The target was osmotically inducible protein OsmC from Eubacteriales, possibly a single domain of it: MNSNLTVTADLINDKVRFSGTSRDNHEVIIDSIDGDGYTPLEIFLMSLATCSGMTLALLLRRMNKEVAELKVVASGERRTTPPSYFKSIHLIFELTSKDLQASEIEETIKLMEESMCPVWNMVKNNVDISSEYRITNSSL

The starting binder was an antibody Fv: VH: EVQLVQSGAEVKKPGSSVKVSCKASGYTLGFSIDHWVRQAPGQGLEWIGEIIIRFGLTKYNQKFKDRATLTVDKSTSTAYMELSSLRSEDTAVYYCARLIIFDPDYFELVWGQGTLVTVSS VL: DIQMTQSPSSVSASVGDRVTITCKASQSVKNELAWYQQKPGKSPKLLIYKAFGIRSGVPSRFSDSGSGTDFTLTISSLQPEDFATYFCQQEYKGPWTFGGGTKVEIK

Here is the predicted structure of the unmutated complex.
Amino acid sequence: MNSNLTVTADLINDKVRFSGTSRDNHEVIIDSIDGDGYTPLEIFLMSLATCSGMTLALLLRRMNKEVAELKVVASGERRTTPPSYFKSIHLIFELTSKDLQASEIEETIKLMEESMCPVWNMVKNNVDISSEYRITNSSL
Amino acid sequence: EVQLVQSGAEVKKPGSSVKVSCKASGYTLGFSIDHWVRQAPGQGLEWIGEIIIRFGLTKYNQKFKDRATLTVDKSTSTAYMELSSLRSEDTAVYYCARLIIFDPDYFELVWGQGTLVTVSS
Amino acid sequence: DIQMTQSPSSVSASVGDRVTITCKASQSVKNELAWYQQKPGKSPKLLIYKAFGIRSGVPSRFSDSGSGTDFTLTISSLQPEDFATYFCQQEYKGPWTFGGGTKVEIK
Repeated sequence: MNSNLTVTADLINDKVRFSGTSRDNHEVIIDSIDGDGYTPLEIFLMSLATCSGMTLALLLRRMNKEVAELKVVASGERRTTPPSYFKSIHLIFELTSKDLQASEIEETIKLMEESMCPVWNMVKNNVDISSEYRITNSSL
Repeated sequence: EVQLVQSGAEVKKPGSSVKVSCKASGYTLGFSIDHWVRQAPGQGLEWIGEIIIRFGLTKYNQKFKDRATLTVDKSTSTAYMELSSLRSEDTAVYYCARLIIFDPDYFELVWGQGTLVTVSS
Repeated sequence: DIQMTQSPSSVSASVGDRVTITCKASQSVKNELAWYQQKPGKSPKLLIYKAFGIRSGVPSRFSDSGSGTDFTLTISSLQPEDFATYFCQQEYKGPWTFGGGTKVEIK
């Protein structure tokens, strides 16, 4: 098992713009809200949204369920006093599938929260995370 | 470390049924798919079907669809394969092979020790 | 069903030899192919799941190549513990199907 991950963040201007890189080639530009890049909190939300989305897609496909489209929307509410971290995050899983039952996605999301999504599990005891799902039937 | 322990060898008469169990020893969290595969003496491997432990969802090889039944006891992580209307050509070692997904980046595939089923008159 | 054709059916080899086993699928299985080792009286052991690479604890002398329909397992320098039957398996489509196996025997 490969348990070590390394990322590099390089300051690339005379303010706060960073180039974040990992492995040989992937770059993300991170900056202040007024700058030209994602903010650190937006990167955090994207990390949770993509981890949960990837996990959901993997599990549903292993259950032989269609995943024609999948969108994950993560919305965070920050504290109004310092430190202004997210006090809550809401996840919306929007799927298109011809054969997915409500009970199946509900149980899969429960499994993701319990153990299967690493990012969710890193933060679930510090941030109030809620979720909902919306299934569009691709057969219509 | 997860190990799969199967029930013991069985001798059956033609026309009867056999039910083989496959129990995980040790702690297993996550998503598990139990596959059943058989191997006749001196022959290759033949997939019978799969069952997803947590959901009870099954998928069968069409060859066995009318005779094989896969079930689970979720509380013990025990899978069962029942084969009915046995014939002499069903004589084989029956294996469970469990794919255990712990997270998107980490899985294990564990095989049971095999269960010899002998069908003779 | 996707047929998996393995060759050779057997090979006699000496310790230190390079052994190459091929597996051909009747249609593309992309990278959803696995290689197993099986010793007499034992259950199969997963060596390589191509989409995820070589399993932990598998010696570096085992390697694989190919994609789609043509796949190769190579043992670069055969060791005494490598005498076994090897087979490929696809899980891309339909039921799991297995190659007929290649028995690697001591010369």

Numbering is sequential along each chain. Binder residues carry the label VH or VL, and unlabelled residues belong to the target. All structures and outcomes here were predicted by computation, and none was checked by experiment.

The site was largely helical. At the start, VH Phe31 lay against Leu59, Arg62, Met63 and Met116, while VH Ile52, VH Phe55 and VH Leu57 of CDR-H2 gathered around Met63. CDR-H3 reached Met1, Thr55, Arg62, Met116 and Pro118. Salt bridges joined VH Arg54 to Glu107 and Glu114, and VL Glu91 to Arg62. Each round edited the template, meaning the best design up to that point.

## Round 1: VH 102 and 103

With leucine in place of VH Phe102 and threonine in place of VH Asp103, predicted binding was essentially unchanged, and the template was kept. In CDR-H3, leucine grazed Ser115 and Met116 as phenylalanine had, and threonine preserved the contact with Pro118. That contact apparently did not need a negative charge.

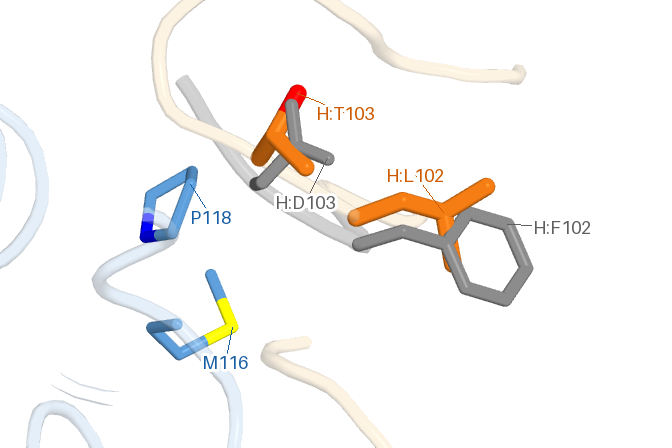
Leucine in place of VH Phe102 and threonine in place of VH Asp103, with old side chains gray, new ones orange, and target Met116 and Pro118 blue. Throughout, dashed lines are the polar contacts of just the one model drawn; the text counts only contacts that most of the models share.

## Round 2: VH 31 and 52

Tyrosine in place of both VH Phe31 and VH Ile52 was predicted to weaken binding greatly. The original residues had covered Leu59, Arg62, Met63 and Met116 between them, but the edited antibody could not be placed reliably on the target. Added hydroxyls and bulk may have suited this greasy patch poorly, though no dependable contacts were available to show it.

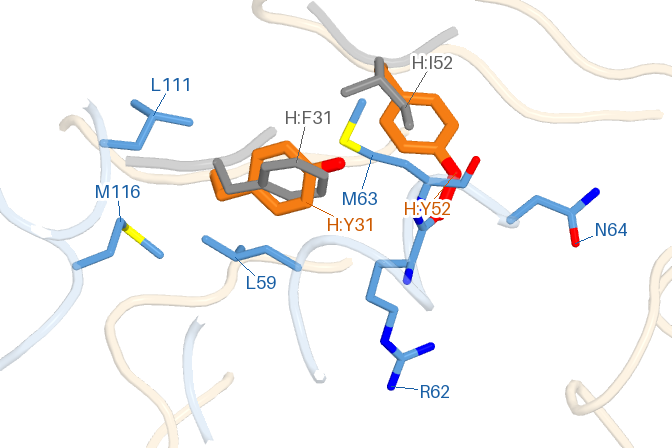
Tyrosines in place of VH Phe31 and VH Ile52, with target Leu59, Arg62, Met63 and Met116.

## Round 3: VH 57 and 102

A design with threonine in place of VH Leu57 and serine in place of VH Phe102 underperformed in silico. The shorter, more polar threonine lost leucine's contact with Met63, whereas serine still skimmed Ser115 and Met116. Elsewhere, VH Phe55 left Glu104 and VH Pro104 left Thr55, although VL Phe52 gained Leu58 and Arg62. Poorer coverage of Met63 was one plausible cost.

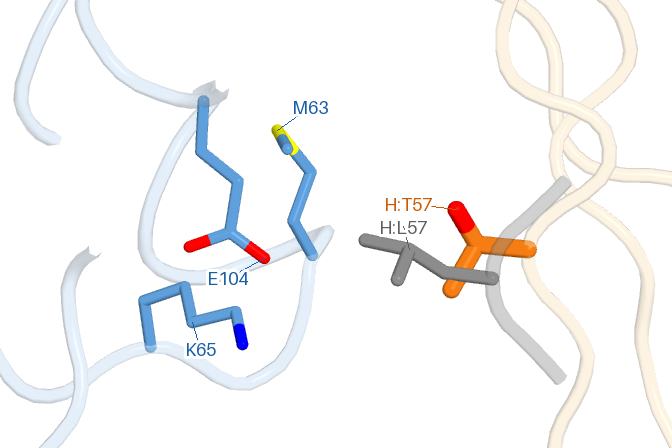
Threonine in place of VH Leu57, with target Met63, Lys65 and Glu104.

## Round 4: VH 30 and 104

With proline in place of VH Gly30 and histidine in place of VH Pro104, predicted affinity increased. In CDR-H1, glycine had only brushed Leu111, Ser115 and Met116. Proline, which adds a nonpolar ring and restricts the backbone, settled against Met116. In CDR-H3, histidine exchanged the old Thr55 contact for the sulfur-containing Cys51 and Met54. Either edit could have helped, and both entered the template.

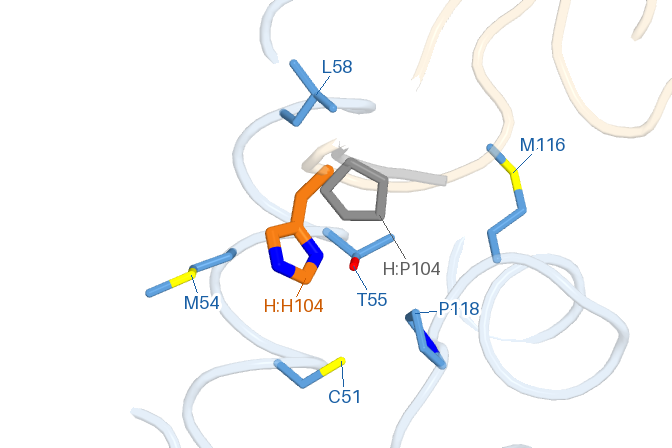
Histidine in place of VH Pro104, with target Cys51, Met54 and Thr55.

## Round 5: VH 52 and 102

Methionine in place of VH Ile52, with leucine in place of VH Phe102, sharply reduced predicted binding. Methionine still met Met63, but VH Leu57 no longer did, and the new leucine kept only a faint contact with Met116. Since the same leucine edit had been tolerated in round 1, suspicion fell on methionine, whose longer, flexible chain may have disturbed the cluster around Met63.

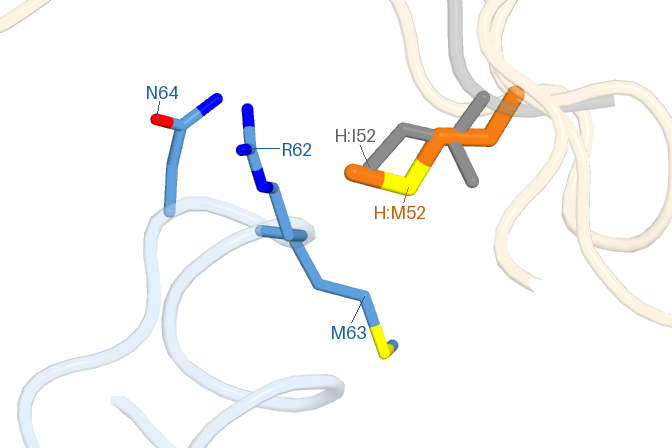
Methionine in place of VH Ile52, with target Arg62, Met63 and Asn64.

## Round 6: VH 29 and 104

Serine in place of VH Leu29 and tyrosine in place of VH His104 were together predicted to strengthen binding. Tyrosine kept Cys51 and Met54 and added Pro118, consistent with a larger ring spanning more nonpolar surface. Neither residue at VH 29 held a steady target contact, yet VH Pro30 and VH Phe31 both gained Leu111, perhaps because CDR-H1 had shifted. Both edits were carried forward.

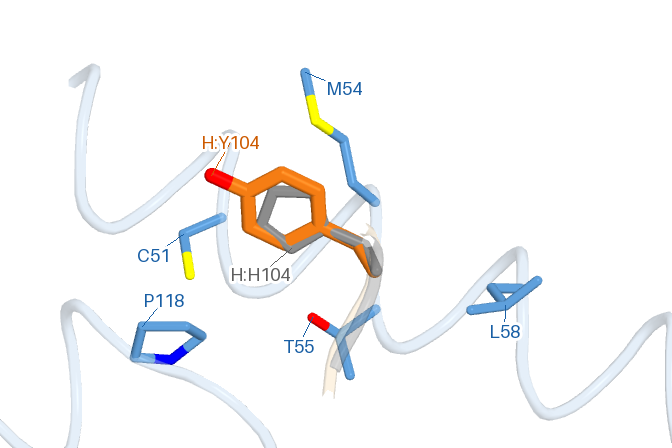
Tyrosine in place of VH His104, with target Cys51, Met54 and Pro118.

## Round 7: VH 107 and VL 94

With alanine in place of VH Phe107 and threonine in place of VL Gly94, the design outperformed the template in silico and replaced it. Neither CDR3 position engaged the target steadily before or after, so direct contacts did not explain the gain. Elsewhere, VH Glu50 formed a hydrogen bond to Asn64, and Arg61 gained a salt bridge from VL Glu32 and a backbone hydrogen bond from VL Tyr92. The edits may have acted by repositioning nearby loops.

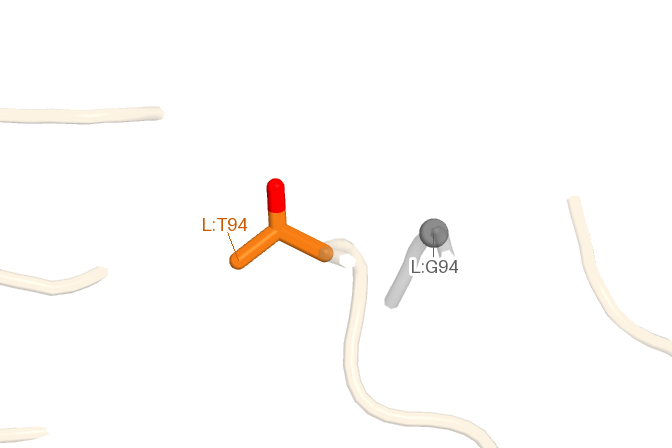
Threonine in place of VL Gly94, with no target residue near enough to draw.

## Round 8: VH 54 and 55

Serine in place of VH Arg54 and valine in place of VH Phe55 gave what was expected to be a much weaker binder. Arginine had lain along Glu107 and Leu111 and paired with Glu107 and Glu114, despite the nearby positive charge of Lys110. Serine kept none of this. Phenylalanine had covered Met63, Glu107 and Leu111, whereas valine scarcely reached Glu107. The loss of charge pairing and of nonpolar contact could both have mattered.

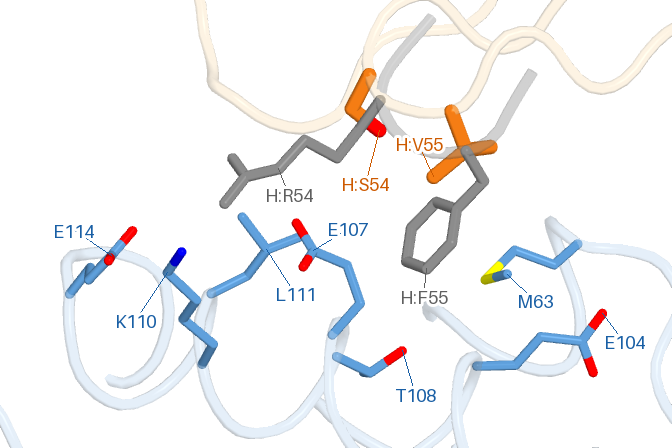
Serine in place of VH Arg54 and valine in place of VH Phe55, with target Met63, Glu107, Leu111 and Glu114.

## Round 9: VH 55 and 104

With tyrosine in place of VH Phe55 and isoleucine in place of VH Tyr104, predicted affinity decreased. The new tyrosine made a hydrogen bond to Thr108 but lost Leu111. Isoleucine kept Met54 and found Leu58 while giving up Cys51 and Pro118. VH Leu57 also left Met63, and VL Glu32 lost its bridge to Arg61. These losses seemed to outweigh the gains, even with VH Arg54 no longer close to Lys110.

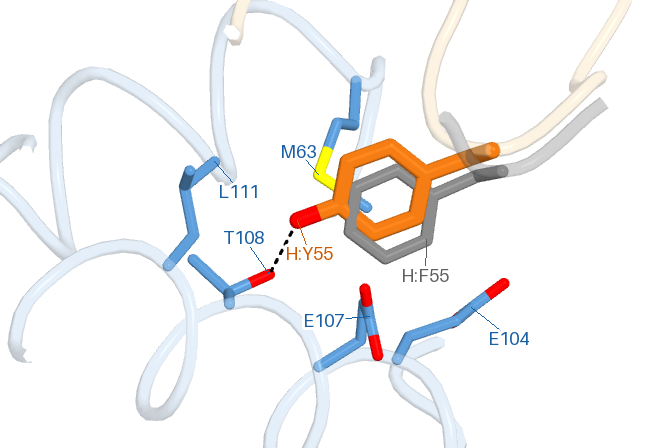
Tyrosine in place of VH Phe55, with target Met63, Glu107, Thr108 and Leu111.

## Round 10: VH 102 and VL 51

Valine in place of VH Phe102 and glutamate in place of VL Ala51 were predicted to weaken binding. Valine remained marginal, just grazing Met116. In CDR-L2, alanine had hardly touched Arg62. Glutamate formed a salt bridge to it, and VL Tyr49 added a hydrogen bond. However, Arg61 lost its bonds to VL Glu32 and VL Tyr92, which suggested a poor trade between the target's adjacent arginines.

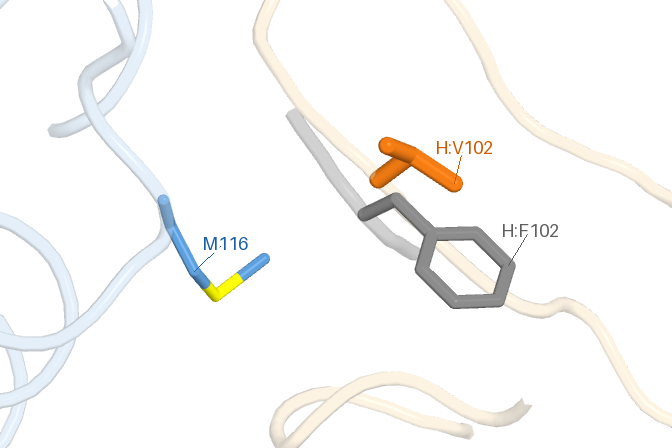
Valine in place of VH Phe102, with target Met116.

## Round 11: VL 32 and 52

The variant with leucine in place of VL Glu32 and tyrosine in place of VL Phe52 underperformed in silico. Uncharged leucine could not keep the CDR-L1 salt bridge to Arg61, and the bond from VL Tyr92 disappeared too. The new tyrosine traded phenylalanine's nonpolar contact with Leu58 for a hydrogen bond to Arg62, which apparently did not make up the difference.

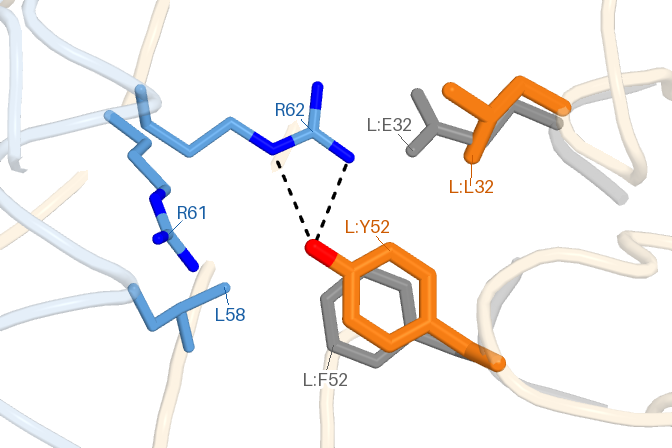
Leucine in place of VL Glu32 and tyrosine in place of VL Phe52, with target Leu58, Arg61 and Arg62.

## Round 12: VH 29 and 31

With phenylalanine in place of VH Ser29 and methionine in place of VH Phe31, predicted binding was greatly reduced. Serine had lightly touched Met116 in this template, and its replacement made no lasting contact. Methionine retained Leu59, Leu111 and Met116 but lost Arg62 and Met63. VH Pro30 also slipped off Leu111, and VH Leu57 off Met63. A narrow chain probably could not fill the space of the ring at VH 31, though added bulk at VH 29 may have contributed.

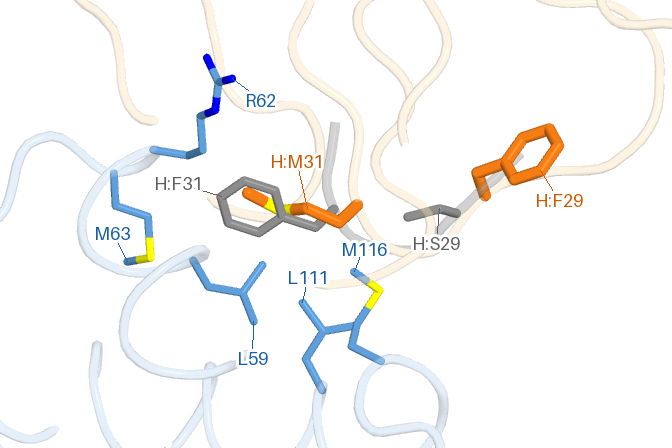
Phenylalanine in place of VH Ser29 and methionine in place of VH Phe31, with target Leu59, Arg62, Met63, Leu111 and Met116.

## Round 13: VH 55 and 104

Leucine in place of VH Phe55 and phenylalanine in place of VH Tyr104 lowered predicted affinity. Leucine held Met63 and Glu107 but fell short of Leu111, and VH Leu57 lost Met63. At VH 104, phenylalanine preserved the contacts with Cys51, Met54 and Pro118. This pointed toward VH 55, without excluding a role for the missing hydroxyl.

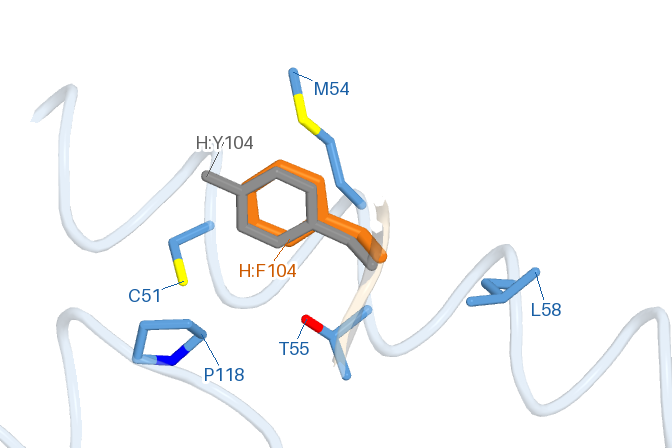
Phenylalanine in place of VH Tyr104, with target Cys51, Met54 and Pro118.

## Round 14: VH 31 and 50

With isoleucine in place of VH Phe31 and arginine in place of VH Glu50, the design was expected to be a far weaker binder. Isoleucine kept Leu59 and Leu111 but lost Arg62, Met63 and Met116. Arginine hydrogen-bonded to Asn64, as glutamate had, and also to the backbone of Met63, while VH Lys59 came against Asn64. Meanwhile, VH Leu57 left Met63, and Arg61 lost both VL partners. The new contacts seemed a poor substitute for the ring and the interactions lost alongside it.

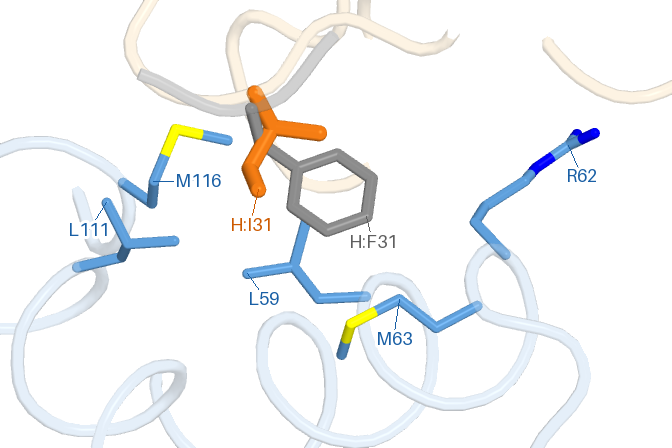
Isoleucine in place of VH Phe31, with target Leu59, Arg62, Met63, Leu111 and Met116.

## Round 15: VL 51 and 92

Glutamate in place of VL Ala51 and leucine in place of VL Tyr92 reduced predicted binding. This time glutamate found no steady partner, and leucine lost the backbone hydrogen bond to Arg61. VL Glu32 also parted from Arg61, and VL Phe52 from Leu58. Because leucine has the same backbone groups as tyrosine, the lost bond suggested that the loop or its partner had moved.

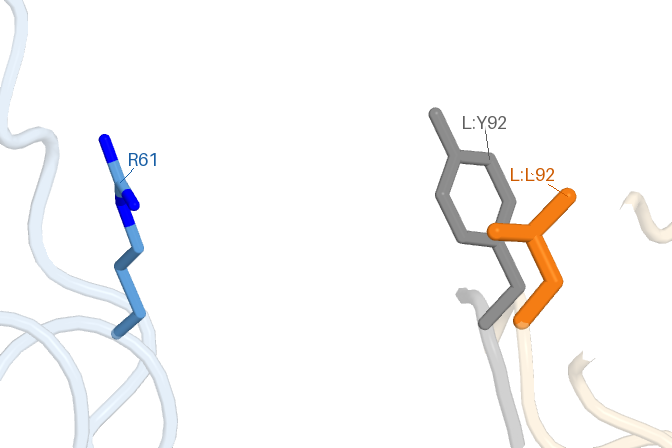
Leucine in place of VL Tyr92, with target Arg61.

## Round 16: VH 104 and VL 51

With tryptophan in place of VH Tyr104 and aspartate in place of VL Ala51, the antibody underperformed in silico. Tryptophan reached the same residues as tyrosine. Aspartate, unlike alanine, formed salt bridges to Arg61 and Arg62, but VL Tyr92 lost its bond to Arg61, and VH Ile101 exchanged Met116 for Leu58. The acid may have disrupted the existing arrangement, although the larger ring could also have been responsible.

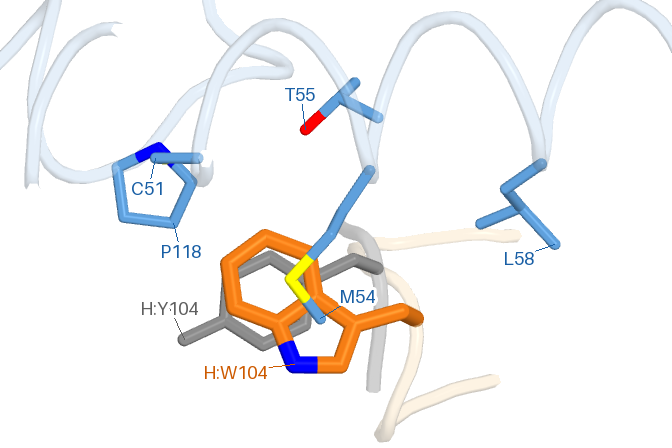
Tryptophan in place of VH Tyr104, with target Cys51, Met54 and Pro118.

## Round 17: VH 103 and 109

Threonine in place of VH Asp103 and isoleucine in place of VH Leu109 left predicted binding about the same, and neither was adopted. Threonine again took over aspartate's contact with Pro118, and VH 109 made no steady target contact in either form. Both positions appeared to tolerate these modest edits.

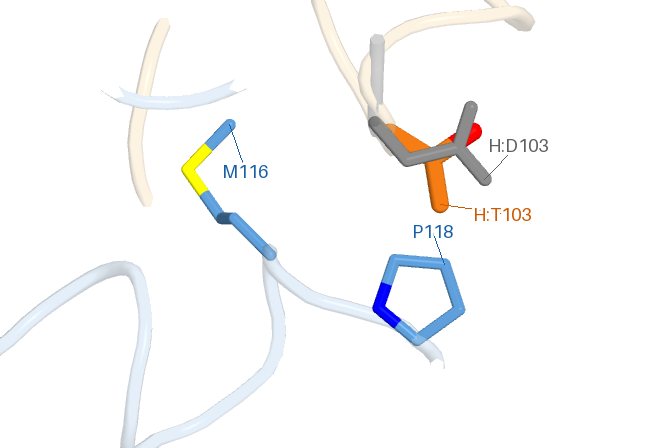
Threonine in place of VH Asp103, with target Met116 and Pro118.

## The resulting design

The best design overall was the template from round 7: VH: EVQLVQSGAEVKKPGSSVKVSCKASGYTSPFSIDHWVRQAPGQGLEWIGEIIIRFGLTKYNQKFKDRATLTVDKSTSTAYMELSSLRSEDTAVYYCARLIIFDYDYAELVWGQGTLVTVSS VL: DIQMTQSPSSVSASVGDRVTITCKASQSVKNELAWYQQKPGKSPKLLIYKAFGIRSGVPSRFSDSGSGTDFTLTISSLQPEDFATYFCQQEYKTPWTFGGGTKVEIK

It carried VH Ser29, VH Pro30, VH Tyr104, VH Ala107 and VL Thr94. Its interface was modelled with confidence, and it was expected to be a much stronger binder than the starting antibody.

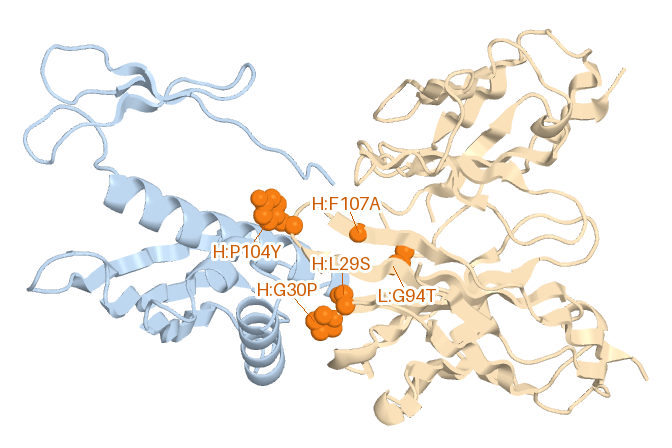
The whole final complex, with the target pale blue, the binder pale orange and side chains that differ from the start as orange spheres.

The predictions favored a nonpolar core over Leu59, Met63, Leu111 and Met116, built from phenylalanines at VH 31 and VH 55 and supported by VH Pro30, VH Ile52 and VH Leu57. They also favored an aromatic ring at VH 104, tyrosine in the best design, across Cys51, Met54 and Pro118. Around this core, the preferred design matched VH Arg54 to Glu107 and Glu114, VH Glu50 to Asn64, VL Glu91 to Arg62, and both VL Glu32 and the VL Tyr92 backbone to Arg61.

Because edits came in pairs, single-position preferences remained inferences. With that caution, the predictions argued against replacing the core phenylalanines with aliphatic residues or tyrosine, lengthening VH Ile52, shortening VH Arg54 or VH Leu57, and placing an acid at VL 51. They favored preserving the coverage of Met63 and the bonds to Arg61 over adding polar contacts at their expense.